# Side-chain replacements in a minibinder for ribosome-binding factor A

The target is ribosome-binding factor A from Arthrobacter.

Target sequence: MADSARAAKLAQRIKVVVAEALRRTVKDPRVDGITVTDARVTNDLQHATVYYTVFGDETAQSEAKIGLERAKGVLRAEVGKNITVRLTPTLEFVADVIPENASNLEALLRVAKERDAKLAELSAGAEFAGEADPYKKDEEDAE

Starting minibinder sequence: SEEEIERLFRELIELGAGDPEEVRRARRLLRRLHRLLQRYGFDTAASLLARLYRAISAAPGGGDEEFQRAFREVAEEIFRIFQAERAAQ

Predicted structure:
Amino acid sequence: MADSARAAKLAQRIKVVVAEALRRTVKDPRVDGITVTDARVTNDLQHATVYYTVFGDETAQSEAKIGLERAKGVLRAEVGKNITVRLTPTLEFVADVIPENASNLEALLRVAKERDAKLAELSAGAEFAGEADPYKKDEEDAE
Amino acid sequence: SEEEIERLFRELIELGAGDPEEVRRARRLLRRLHRLLQRYGFDTAASLLARLYRAISAAPGGGDEEFQRAFREVAEEIFRIFQAERAAQ
Repeated sequence: MADSARAAKLAQRIKVVVAEALRRTVKDPRVDGITVTDARVTNDLQHATVYYTVFGDETAQSEAKIGLERAKGVLRAEVGKNITVRLTPTLEFVADVIPENASNLEALLRVAKERDAKLAELSAGAEFAGEADPYKKDEEDAE
Repeated sequence: SEEEIERLFRELIELGAGDPEEVRRARRLLRRLHRLLQRYGFDTAASLLARLYRAISAAPGGGDEEFQRAFREVAEEIFRIFQAERAAQ
């Protein structure tokens, strides 16, 4: 059974939908500095965890958390409109912990290089691809 | 514009974070960059800028040579990520 593959695909879809909804649909200014970084879905497809970063100081981080909680219903509704499963998963929001000094920068450098390599891999693994030409049109979701 | 994003990255990369004034300038550049990257949908680069902003804010007096070198390397890598994200669009 490929439940983990289905969960991963749904998680990627949720990541995209939530990021777009935060940009376009949620009007609360407290969510303005939020960037969605990852999403995970349980294998039964019932529960999604959305990871995020917040630009700014501790006040901005606290306000973003409040804004996300207040927007949770709107965000879940947007997810439900954009996926084709029987029940829309619940959403939980988990902030990325932000470290502090020179060793934090070295850890951040490793993370950045990993993401750079992953982006390069996705380009090549469209693989020739094409979806690459996702560009091609068709379905907004595929982009 | 995306040309503005490139110019701001270049300013950031050349900036040392060795004293309080340089840290303040870096934080202003990061805020401007983050807003532009987020506005145009460069989310990977934007999220990494948010992390960099916090790391440098934890050292308001600036850092030593190793800190400054790490800061520059991170900024350079985030710039490459922006360029890769842009090319994929």

Every structure and outcome described here is a computed prediction, and none comes from a binding measurement.

## The target's F55 loop

The first variant carries Y53->F in helix 3 of the binder, where Y53 rests against target F55 and G56. Introduced into the binder, Y53->F gives a predicted affinity that is essentially conserved. The phenylalanine meets the same residues, which suggests that the ring makes the contact and the hydroxyl adds little. The starting design remains the parent sequence, the best so far and the one on which the next variant is built.

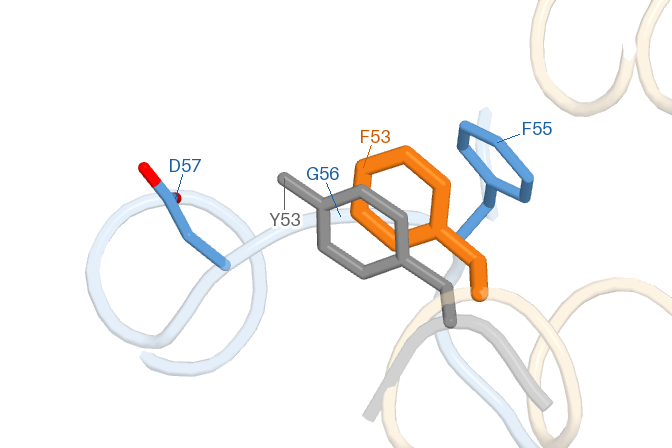
Y53->F with target F55, G56 and D57, showing the old side chain in gray, the new one in orange and target residues in blue. In every panel, a dashed line is a polar contact in that particular model; a bond that most other predictions lack is treated as absent in the text.

The replacement A50->L lies one helical turn away, where binder A50 also touches target F55. This variant is dropped, as it is predicted to bind far worse. The model cannot place it reliably on the target, so no new contacts can be read. Probably the alanine methyl already fills the available space, and leucine holds the surfaces apart.

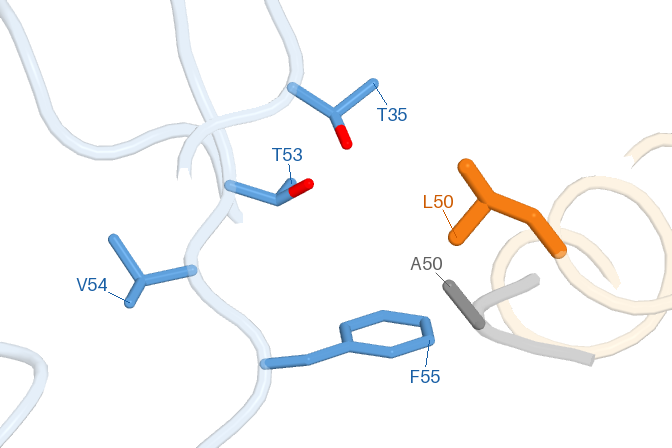
A50->L with target T35, T53, V54 and F55.

## Polar and charged surfaces of the target

Binder G41, in the loop between helices 2 and 3, only grazes target R23. The G41->A variant is expected to gain affinity, and it becomes the parent sequence. Alanine has equally little contact with R23, so the contacts do not explain the gain. One possibility is that it restricts the flexible loop and steadies the adjoining helices.

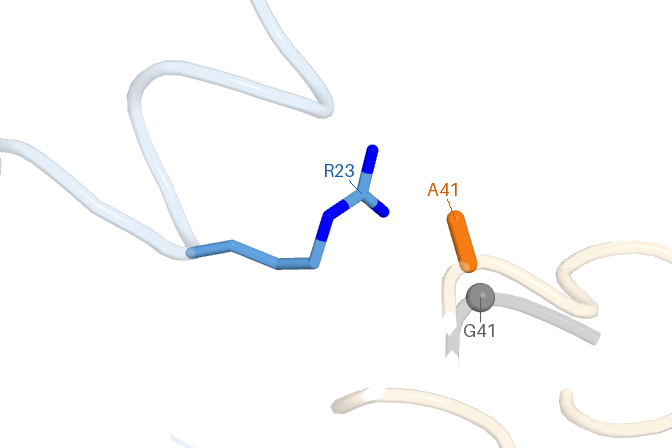
G41->A with target R23.

In binder helix 4, R80->K exchanges one positive side chain for another at a position that, in this parent, scarcely reaches target D116. For this binder, the replacement is predicted to be binding-neutral, and it is not carried forward. Lysine likewise stays at the margin of D116, a likely reason why the choice matters little. Elsewhere, binder R54 gains a salt bridge to target E58 and binder F67 meets target A102, without net benefit.

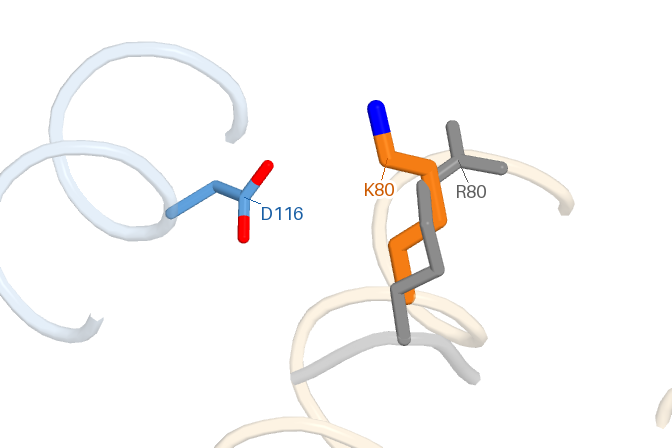
R80->K with target D116.

The replacement S47->R alters a helix 3 serine that lies against T35 and T53 on the target's strands. Introduced into the binder, it gives a computed affinity that is severely compromised, and the parent keeps S47. No dependable bound arrangement emerges. A long, charged arginine is probably hard to accommodate where a small serine sits against the sheet.

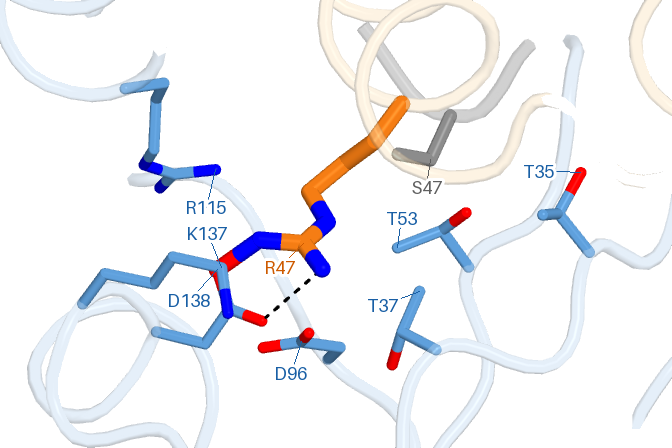
S47->R with target residues including T35, T37, T53, D96 and R115.

Binder Q38, in helix 2, hydrogen bonds to the backbone of target D32 and I34, and Q38->N shortens it by one methylene. This variant is a keeper: it is predicted to bind better, and the parent sequence now carries both A41 and N38. Asparagine preserves the backbone bonds and adds a hydrogen bond to target T35. The shorter amide appears to match this stretch more closely, and it may also lose less freedom of motion on binding.

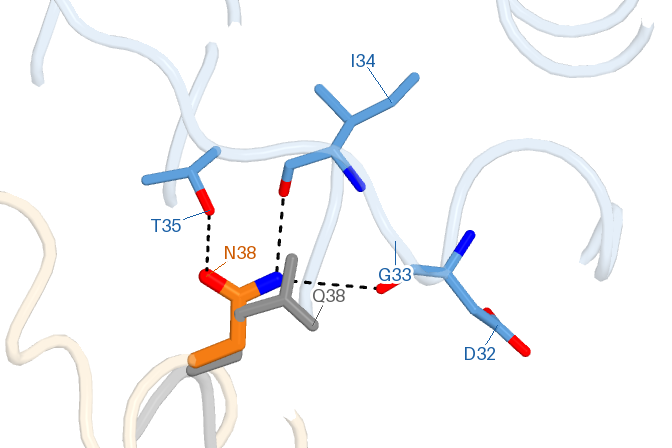
Q38->N with target D32, G33, I34 and T35.

## From target D96 to L119

The next replacement is R51->H in binder helix 3, where R51 forms a salt bridge with target D96 and leans on L108. The variant is expected to keep about the affinity of the parent sequence, which stays unchanged. Histidine gives up the salt bridge, hydrogen bonds to the D96 backbone and contacts target T53, V97, I98 and L108. Other contacts shift too: binder S47, for example, leaves target T35 and bonds to target R115. The gains and losses plausibly cancel.

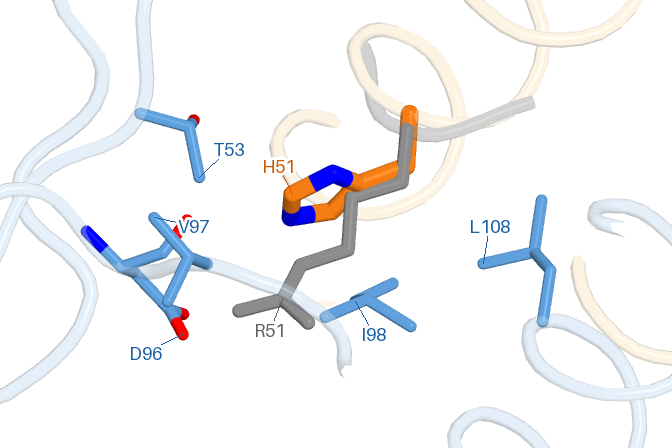
R51->H with target T53, D96, V97, I98 and L108.

Binder T44, near the start of helix 3, lies against target R115. For this binder, T44->I is modelled as binding-neutral, so threonine stays. Isoleucine retains the R115 contact and also reaches target L119, but the added nonpolar contact is apparently too minor to matter.

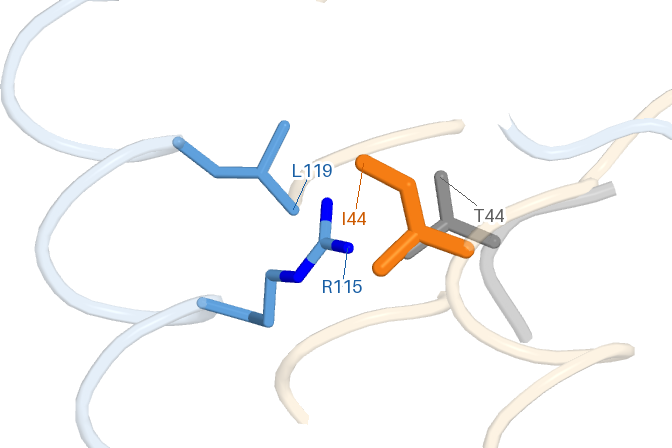
T44->I with target R115 and L119.

In binder helix 4, F67->N puts a small polar amide in place of a ring that rests on target L105. Introduced into the binder, it gives a predicted affinity that is roughly conserved, and the parent is retained. Asparagine only brushes L105, while binder L48 picks up a contact with target R115. The ring may be dispensable because other binder residues, such as A55 and A70, also cover L105.

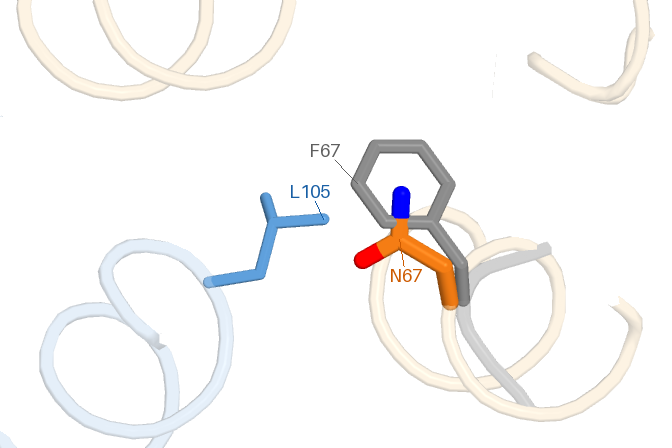
F67->N with target L105.

## Around target T35 and A112

Binder H34, in helix 2, sits against target G33 and F55 and hydrogen bonds to T35. The H34->L variant is discarded, with far weaker predicted binding. Its position on the target is too uncertain to assign contacts. Leucine offers neither a side-chain hydrogen bond nor a flat ring, and either loss could be responsible.

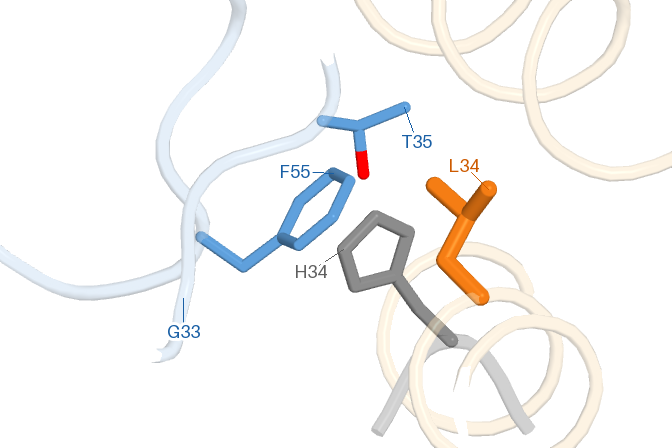
H34->L with target G33, T35 and F55.

The replacement L48->F enlarges a helix 3 side chain that contacts target A112. By prediction, the variant will keep about the affinity of the parent sequence, and it is not adopted. Phenylalanine spreads across target L108, V111, A112 and R115. Binder T44 gains a hydrogen bond to target R115, while binder E77 loses touch with target A112. The site seems to have room for a ring without rewarding it.

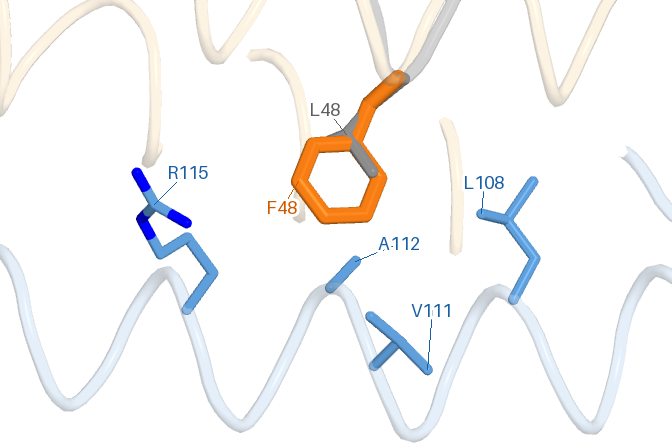
L48->F with target L108, V111, A112 and R115.

With N38->Y, an aromatic side chain takes the place of the binder asparagine that bonds to target T35 and the backbone of D32 and I34. For this binder, the replacement is predicted to hinder binding greatly, and N38 stays. Tyrosine lies against target R23 and I34 but makes none of those hydrogen bonds, and binder H34 loses its own bond to T35. A new contact between binder L48 and target R115 does not compensate. Taken together, glutamine, asparagine and tyrosine suggest that this site favors an amide, preferably a short one.

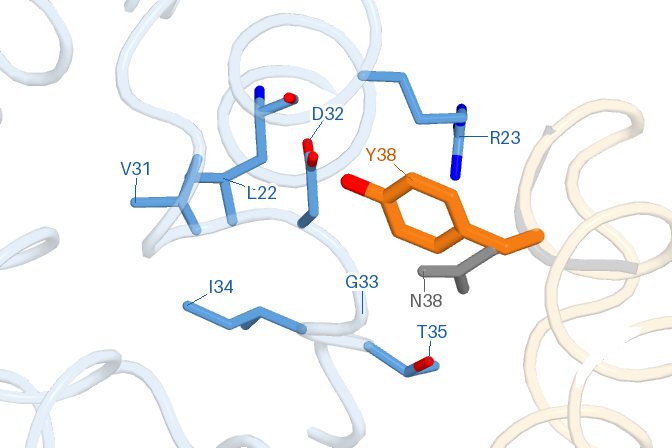
N38->Y with target residues including R23, D32, G33, I34 and T35.

## Along binder helices 3 and 4

The replacement Y53->F is now made in the parent carrying A41 and N38, where Y53 still touches target F55 and G56. Introduced into this binder, it gives a computed affinity that is again conserved, and tyrosine is retained. The ring keeps its contacts, although binder S47 slips away from target T35. The hydroxyl thus appears unnecessary in both backgrounds.

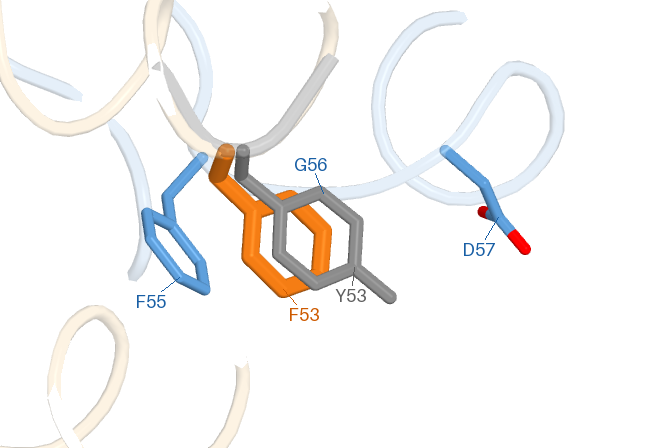
Y53->F with target F55, G56 and D57.

At binder A50, which lies against target F55, A50->M introduces a long, unbranched side chain. The variant is dropped, since it is predicted to bind far worse. The model finds no trustworthy placement for it. Flexible methionine fares as poorly as branched leucine, which points to size as the likely limit.

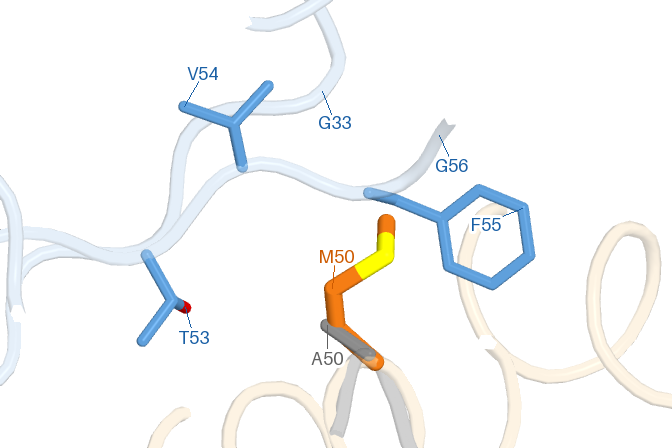
A50->M laid onto the earlier design's pose, with target G33, T53, V54, F55 and G56.

Binder I81, in helix 4, contacts target A112, D116 and L119. The I81->V variant is expected to keep roughly the affinity of the parent sequence, which it does not replace. Valine touches target R115 and D116, suggesting that a slightly smaller nonpolar group can find comparable packing along this helix.

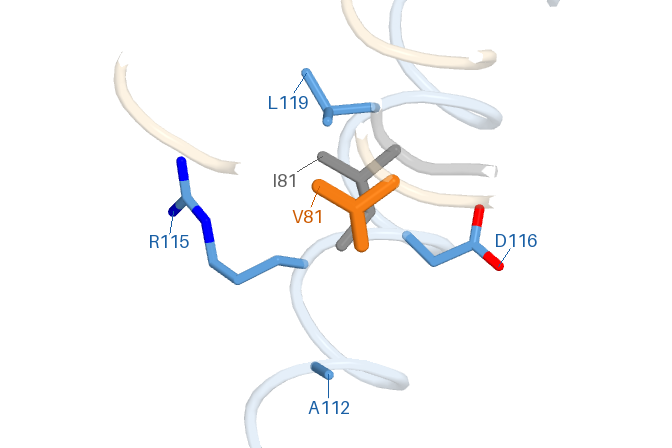
I81->V with target A112, R115, D116 and L119.

Binder L49, in helix 3, makes only glancing contact with target F55. For this binder, L49->H is predicted to hinder binding, so leucine stays. Histidine hardly touches F55 either, and the interface contacts leave the loss unexplained. A polar ring may disturb packing among the binder's own helices.

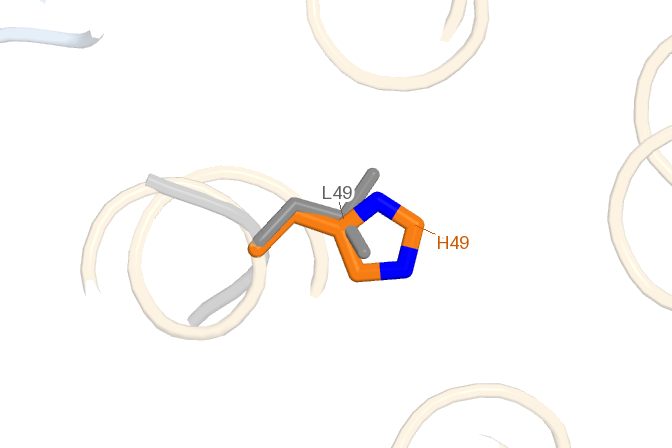
L49->H, with no target residue close enough to be drawn.

## The interface as a whole

The best design combines G41->A and Q38->N, and its predicted binding is far better than that of the starting design.

Final sequence: SEEEIERLFRELIELGAGDPEEVRRARRLLRRLHRLLNRYAFDTAASLLARLYRAISAAPGGGDEEFQRAFREVAEEIFRIFQAERAAQ

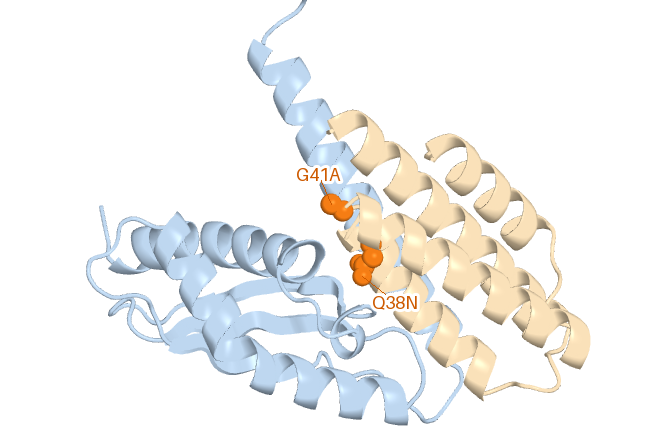
The final complex, with the target in pale blue, the binder in pale orange and the side chains that differ from the start as orange spheres.

The predictions favor a close, polar fit to the target segment from D32 to T35. Among the residues tried, asparagine serves best at binder position 38 and histidine at 34, both hydrogen bonding to target T35. Against the target's strands and F55, they favor small side chains, serine at binder position 47 and alanine at 50, while either tyrosine or phenylalanine serves at 53. Alanine at 41 and leucine at 49 are also preferred, perhaps because they support the binder's own shape.

The surface from target D96 to L119 is more permissive in the models. The binder covers it with largely nonpolar packing and salt bridges to D96 and D116, and the single replacements tried at binder positions 44, 48, 51, 67, 80 and 81 leave predicted affinity about the same, even when they add contacts. What the predictions argue against is bulk at 47 or 50, loss of the hydrogen bonds at 34 or 38, and a polar ring at 49.